# A nanobody on the helical face of a STAS domain

## The surface and the starting interface

The nanobody covers a helical face of a STAS domain-containing protein from Streptomyces. A tryptophan sits at the heart of the contact. Leucines, an alanine and threonines offer mostly nonpolar ground, while an arginine, acidic residues, serines and an asparagine add charge and polarity. A good binder has to satisfy both kinds of surface.

The structures and the outcomes below are all computed predictions, and no experiment has yet tested any of them.

Target sequence: MRVSGDLDMHHADEVRSALLGAIAGAPPATEVIIDLTYSSFCDSSGLNALLTARQWAMESGHPLRLGAPSHQMLRLMEITDTVGLFAIGPVPQDREPEV

Starting nanobody sequence: QVQLQESGGGLVQAGGSLRLSCAASGRTSSILVMGWFRQAPGTEREFVAAIEVSRGSPYYADSVKGRFTISIDKAKNTVYLQMNSLKPEDTAVYYCAALVSISGLKQKMYWGQGTQVTVSS

Residues are numbered sequentially along each chain, not by an antibody scheme. In the starting model, the nanobody's Val33, Phe37, Phe47, Ala50, Leu99 and Met109 all touch the target's Trp56. CDR2 handles the polar side: Glu52 forms a salt bridge with the target's Arg16, Arg55 lies against Asp13, and Tyr59 hydrogen-bonds to the backbone of Ser17. In CDR3, Leu105 covers the target's Leu47, Leu51 and Thr80, and Gln107 hydrogen-bonds to Thr52.

## The CDR3 tip and CDR1

The first mutant has arginine in place of Gly104, a CDR3 residue that only grazes the target's Asn48. It is expected to be a stronger binder, and it becomes the template. The contacts do not explain why: Arg104 settles on no target residue, while Arg55 loses its contact with Asp13 and Gln107 loses its hydrogen bonds to Thr52.

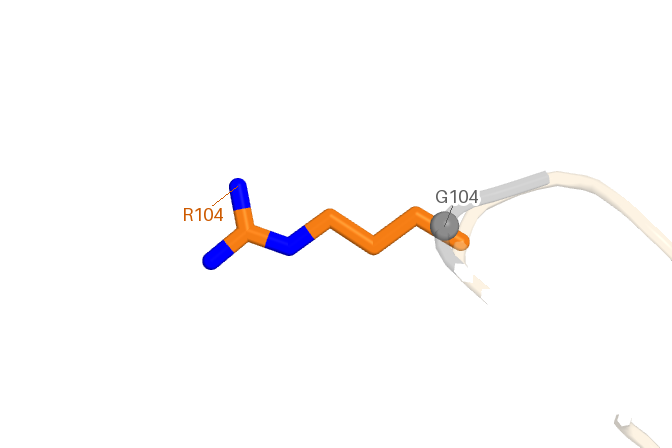
Arginine in place of Gly104, with the old side chain gray and the new one orange; no target residue, which would be blue, is close enough to be drawn. These views use one predicted model apiece and draw its polar contacts as dashes; a bond that most other predictions lack is treated as absent in the text.

The next mutant carries two mutations: isoleucine in place of Leu32 in CDR1, which brushes the target's Thr52, and threonine in place of Pro58 in CDR2, which touches nothing on the target. The pair is expected to be a stronger binder again and replaces the template. Ile32 makes light contact with the target's Arg16 and Thr52, Thr58 still touches nothing, and Arg55 regains Asp13. The two mutations are not separated, so neither can claim the gain.

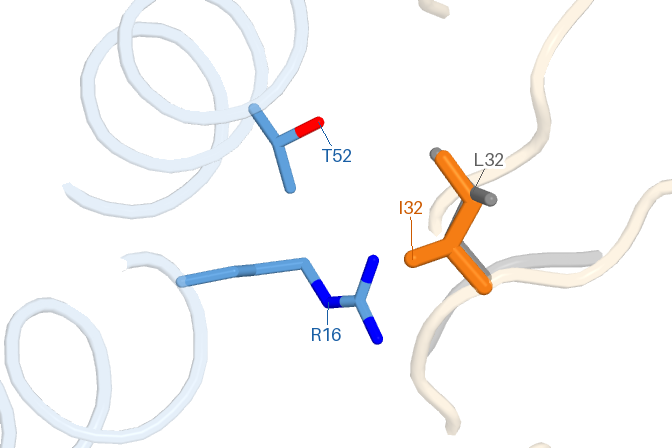
Isoleucine in place of Leu32, near the target's Arg16 and Thr52.

Threonine in place of Gly35 comes next, at a CDR1 position that lightly touches the target's Trp56. This mutant is expected to bind about as well as the template, which stays. Thr35 hydrogen-bonds to Trp56 and rests against it, but the nanobody's Phe37 and Met109 both lose their contact with that same tryptophan. The gain and the losses probably offset each other.

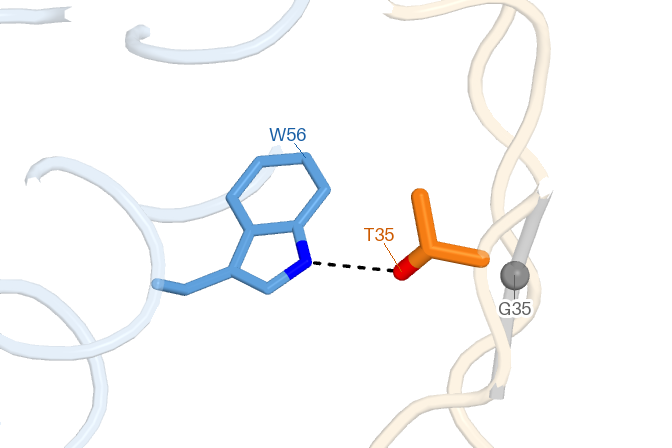
Threonine in place of Gly35, beside the target's Trp56.

## CDR2 and the CDR3 leucines

One mutant pairs methionine in place of Ala50, a small CDR2 residue against the target's Trp56, with alanine in place of Leu105, the CDR3 side chain that covers Leu47, Asn48, Leu51 and Thr80. It is expected to be a weaker binder, so the template is kept. Met50 reaches Leu20 as well as Trp56, whereas Ala105 merely skims Asn48, Leu51 and Thr82. The shorter alanine probably leaves nonpolar surface uncovered, though the pairing leaves the share of each mutation open.

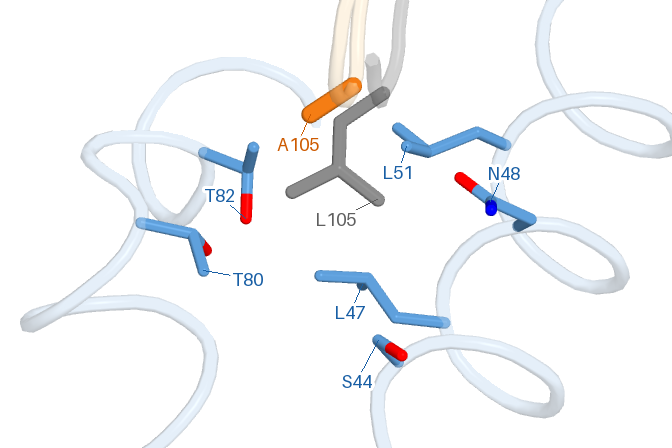
Alanine in place of Leu105, near the target's Ser44, Leu47, Asn48, Leu51, Thr80 and Thr82.

Proline in place of Glu52 alters the CDR2 residue that forms a salt bridge with the target's Arg16, hydrogen-bonds to Ser17 and lies against Leu20. The mutant is expected to be a much weaker binder, and the template stands. Pro52 keeps only a glancing touch on Leu20, and the neighboring Arg55 loses its hydrogen bond to Ser17. The likely reason is charge: proline has none to offer Arg16.

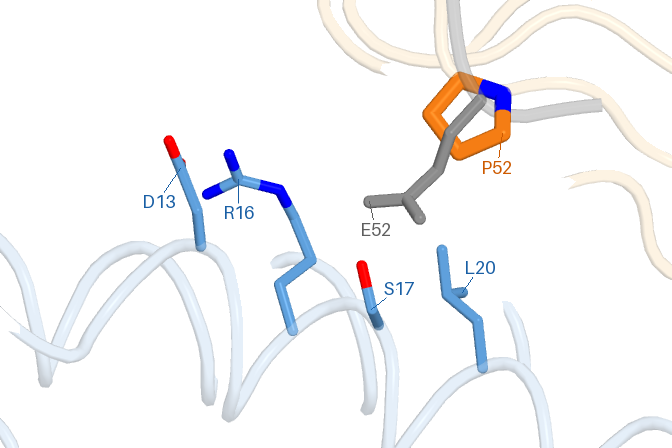
Proline in place of Glu52, near the target's Asp13, Arg16, Ser17 and Leu20.

Another double mutant puts lysine in place of Arg55, which touches the target's Asp13 and hydrogen-bonds to Ser17, and glutamate in place of Leu99, which lies in CDR3 against Thr52, Gln55 and Trp56. The prediction is a weaker binder, and the template does not change. Lys55 keeps the bond to Ser17 but loses Asp13. Glu99 gains hydrogen bonds to Thr52 and Trp56, yet it also brings a charge to a largely nonpolar site, which may cost more than the bonds return. The two effects cannot be told apart.

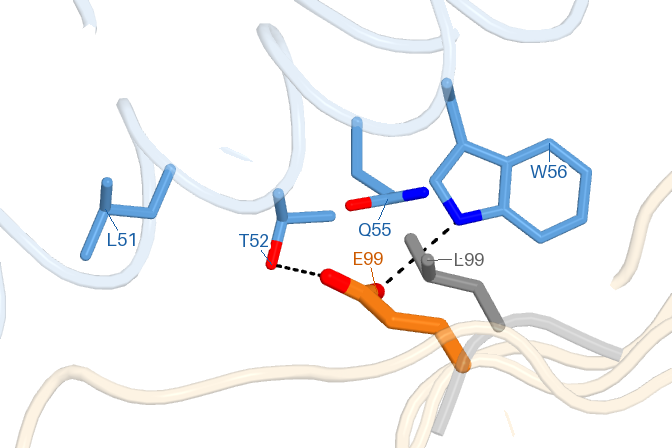
Glutamate in place of Leu99, near the target's Leu51, Thr52, Gln55 and Trp56.

Two CDR3 mutations follow together: alanine in place of Val100, which has no contact with the target, and leucine in place of Arg104, which just reaches Ser44. Binding is expected to be about the same, and the template remains. Neither Ala100 nor Leu104 touches the target, while Gln107 trades its hydrogen bond to the Asn48 side chain for bonds to the backbone of Asn48 and Thr52. With so little contact at either position beforehand, there was probably little to lose.

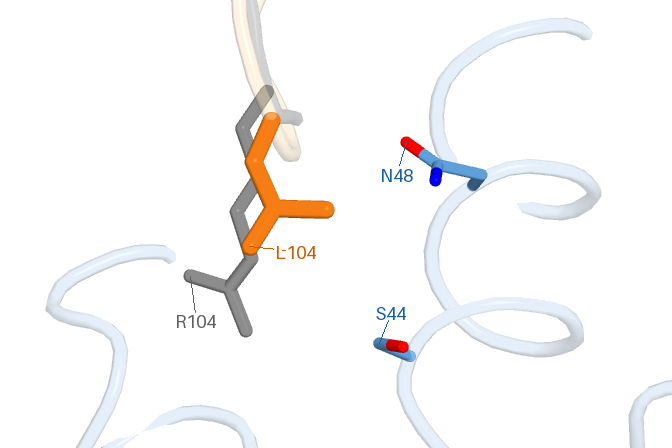
Leucine in place of Arg104, near the target's Ser44 and Asn48.

## CDR1 beside Arg16, and the CDR2 face

Phenylalanine in place of Ile32 changes a CDR1 side chain in light contact with the target's Arg16 and Thr52. This mutant is expected to be a much weaker binder, and the template is retained. Phe32 still grazes Thr52 but not Arg16, and Glu52 and Ser54 both lose their bonds to that arginine. The larger aromatic ring may be too bulky for this spot.

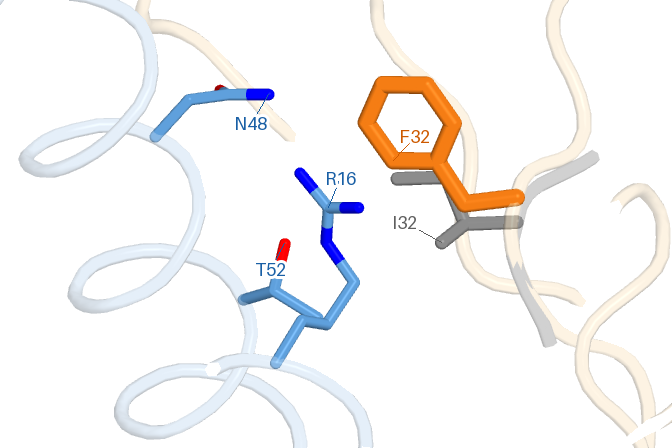
Phenylalanine in place of Ile32, near the target's Arg16, Asn48 and Thr52.

Lysine in place of Ala50 is combined with phenylalanine in place of Leu99; the old residues both lie against the target's Trp56, and Leu99 also touches Thr52 and Gln55. The expected result is a much weaker binder, so the template holds. The model gives no dependable placement for this complex, so the new contacts cannot be read. Lysine's length and charge may suit the tryptophan site poorly, but nothing here separates it from the phenylalanine.

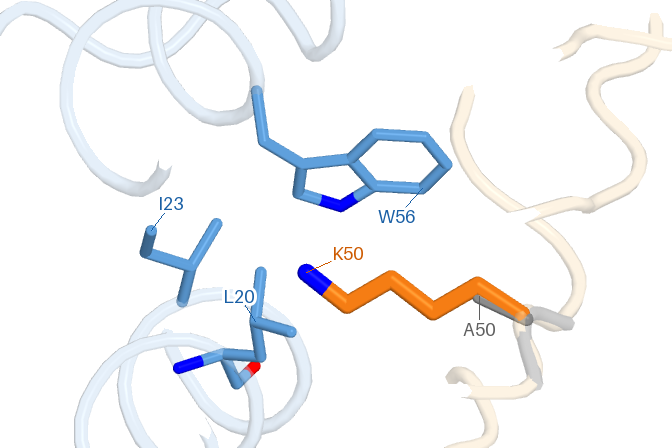
Lysine in place of Ala50, laid onto the earlier design's pose near the target's Leu20, Ile23 and Trp56.

Asparagine in place of Ser57 affects a CDR2 residue at the margin, where the serine only skims the target's Ser17. The mutant is expected to match the template, which is not replaced. Asn57 makes the same faint contact, in keeping with the unchanged prediction.

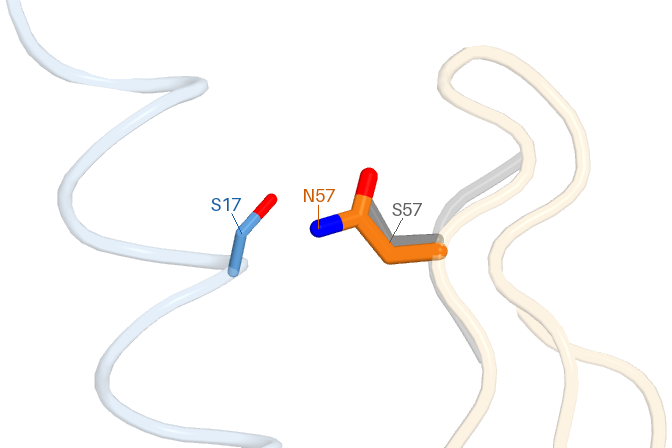
Asparagine in place of Ser57, near the target's Ser17.

A triple mutant has threonine in place of Ser54, which hydrogen-bonds to the target's Arg16; serine in place of Tyr59, which bonds to the backbone of Ser17 and covers Leu20, Gly21 and Ala24; and tyrosine in place of Leu99, against Thr52, Gln55 and Trp56. It is expected to be a much weaker binder, and the template survives. Again the predicted placement is too uncertain to yield contacts. Serine is far smaller than tyrosine and could hardly cover the same surface, but the loss may come from any of the three.

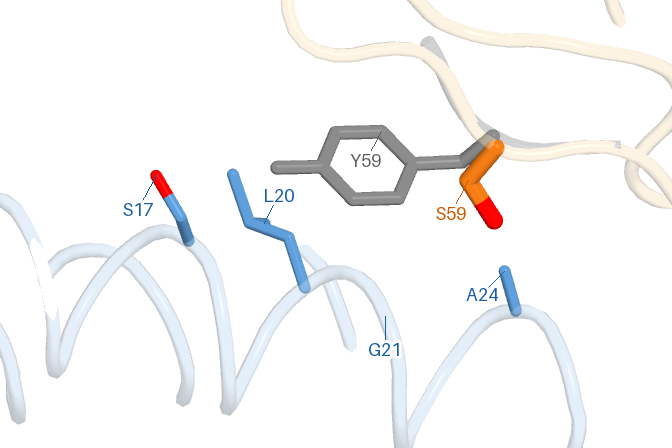
Serine in place of Tyr59, laid onto the earlier design's pose near the target's Ser17, Leu20, Gly21 and Ala24.

## CDR3 across Trp56 and Asn48

The next mutant combines valine in place of Met34 in CDR1 and glutamine in place of Ser101 in CDR3, neither old residue touching the target, with valine in place of Leu105, which covers Leu47, Asn48, Leu51 and Thr80. It is expected to be a stronger binder and becomes the new template. Val34 lightly meets Trp56, Gln101 hydrogen-bonds to Asn48, and Val105 keeps Leu47 and Thr80. Elsewhere, Ile32 now rests on Arg16 and Phe37 on Glu59. A polar glutamine suits a polar asparagine, which may help, but the three mutations are untested apart.

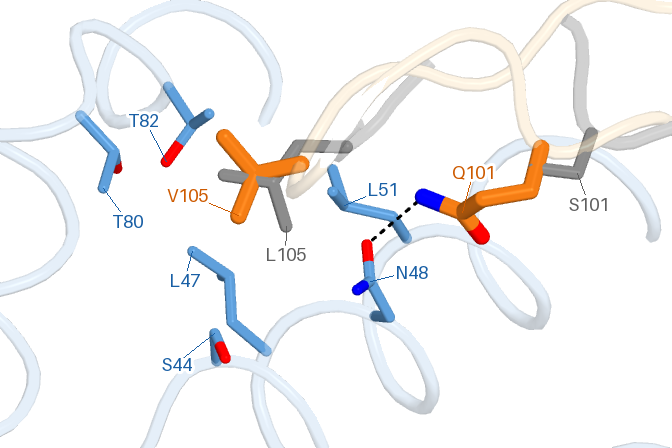
Valine in place of Leu105 and glutamine in place of Ser101, near the target's Ser44, Leu47, Asn48, Leu51, Thr80 and Thr82.

Proline in place of Leu99 stands alone, at the CDR3 position that lies against the target's Thr52, Gln55 and Trp56. The mutant is expected to be a much weaker binder, leaving the template as it was. Pro99 holds on to Trp56 only, and Ser54 loses its bond to Arg16. Proline's smaller side chain probably covers too little here.

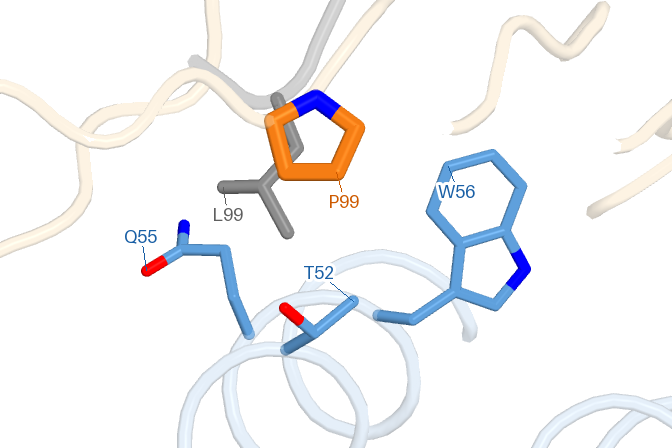
Proline in place of Leu99, near the target's Thr52, Gln55 and Trp56.

Three mutations come together next: arginine in place of Ser54, which hydrogen-bonds to the target's Arg16; methionine in place of Leu99, against Thr52, Gln55 and Trp56; and valine in place of Arg104, whose backbone bonds to Asn48. A weaker binder is expected, and the template is unchanged. Arg54 forms a salt bridge with Asp13 but brings like charge close to Arg16, Met99 keeps only Gln55, and Val104 preserves the backbone bond. Repulsion at Arg16 and lost cover on Trp56 are both plausible causes.

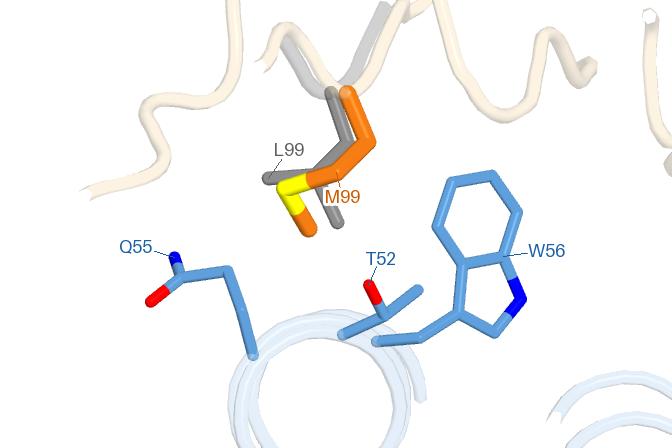
Methionine in place of Leu99, near the target's Thr52, Gln55 and Trp56.

Another triple mutant has proline in place of Ala50, which sits on the target's Trp56; alanine in place of Ser57, which skims Ser17; and isoleucine in place of Val105, which touches Leu47 and Thr80. It, too, is expected to be a weaker binder, and the template stays. Pro50 still meets Trp56, Ala57 still skims Ser17, and Ile105 adds Ser44. However, Phe47 and Leu99 both lose Trp56, a likely cost that cannot be pinned on one mutation.

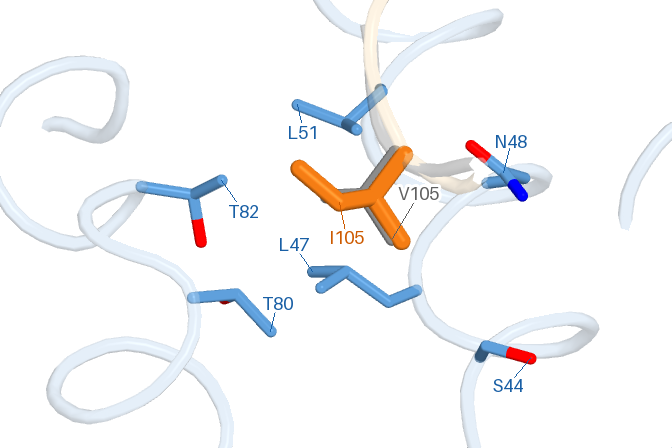
Isoleucine in place of Val105, near the target's Ser44, Leu47, Asn48, Leu51, Thr80 and Thr82.

Glutamine in place of Arg104 revisits the residue whose backbone bonds to the target's Asn48. This mutant is expected to bind about as well as the template, which is kept. Gln104 hydrogen-bonds to Ser44 and rests against it, but the backbone bond to Asn48 is gone. One polar contact seems to stand in for another.

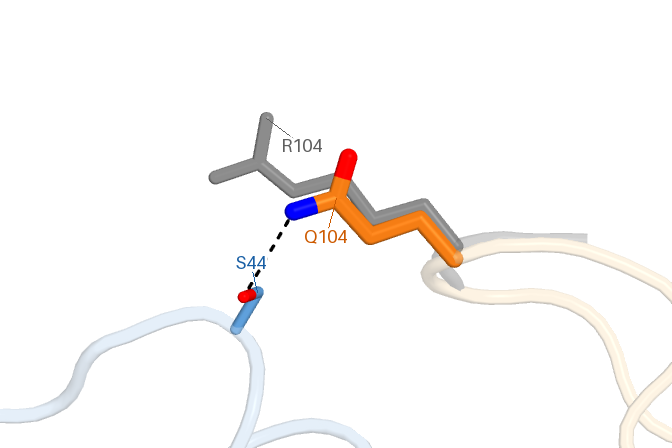
Glutamine in place of Arg104, near the target's Ser44.

## The best design's interface

The best design overall is the mutant that brought in Val34, Gln101 and Val105, on top of Ile32, Thr58 and Arg104. It is expected to be a much stronger binder than the starting nanobody.

Final nanobody sequence: QVQLQESGGGLVQAGGSLRLSCAASGRTSSIIVVGWFRQAPGTEREFVAAIEVSRGSTYYADSVKGRFTISIDKAKNTVYLQMNSLKPEDTAVYYCAALVQISRVKQKMYWGQGTQVTVSS

Its interface is predicted with confidence. Around the target's Trp56 gather Val33, Phe37, Phe47, Ala50, Leu99 and Met109. Glu52 and Ser54 bond to Arg16, and Arg55 touches Asp13 and Glu14. Framework Arg45 forms a salt bridge with Glu59, while Gln101, Gln107 and the backbone of Arg104 all hydrogen-bond to Asn48.

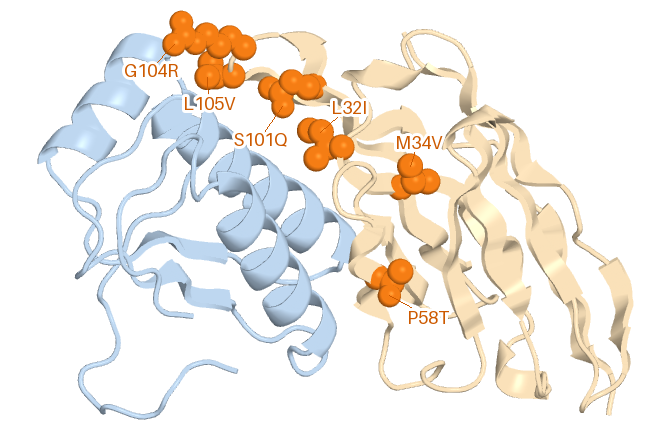
The whole final complex, with the target pale blue, the nanobody pale orange and the side chains that differ from the start shown as orange spheres.

## What this surface wants from a binder

The predictions favor a nonpolar cluster over the target's Trp56, with leucine at 99. Proline alone there is predicted to be costly, and glutamate, phenylalanine, tyrosine and methionine appear only in weaker combinations. Small alanine at 50 also looks worth keeping: methionine, lysine and proline all sit in weaker mutants, though none was tried alone.

Beside Arg16, they favor an acidic residue at 52, where losing glutamate is predicted to cost a great deal. At 32, isoleucine is preferred to bulky phenylalanine. Serine at 54, arginine at 55 and tyrosine at 59 make useful contacts, and every change to them falls in a weaker combination, so caution is wise but the proof is incomplete.

Toward Leu47 and Thr80, position 105 wants a nonpolar side chain. Valine belongs to the best design, while alanine and isoleucine occur in weaker mixtures. Glutamine at 101 offers a polar partner for Asn48, again without a test of its own.

Some positions are forgiving. At 104, arginine is predicted to improve on glycine, yet glutamine does as well, and so does leucine when paired with alanine at 100. Threonine at 35 and asparagine at 57 change little. The things to avoid are losing the negative charge that faces Arg16, crowding CDR1 beside it, and giving up leucine's cover on Trp56.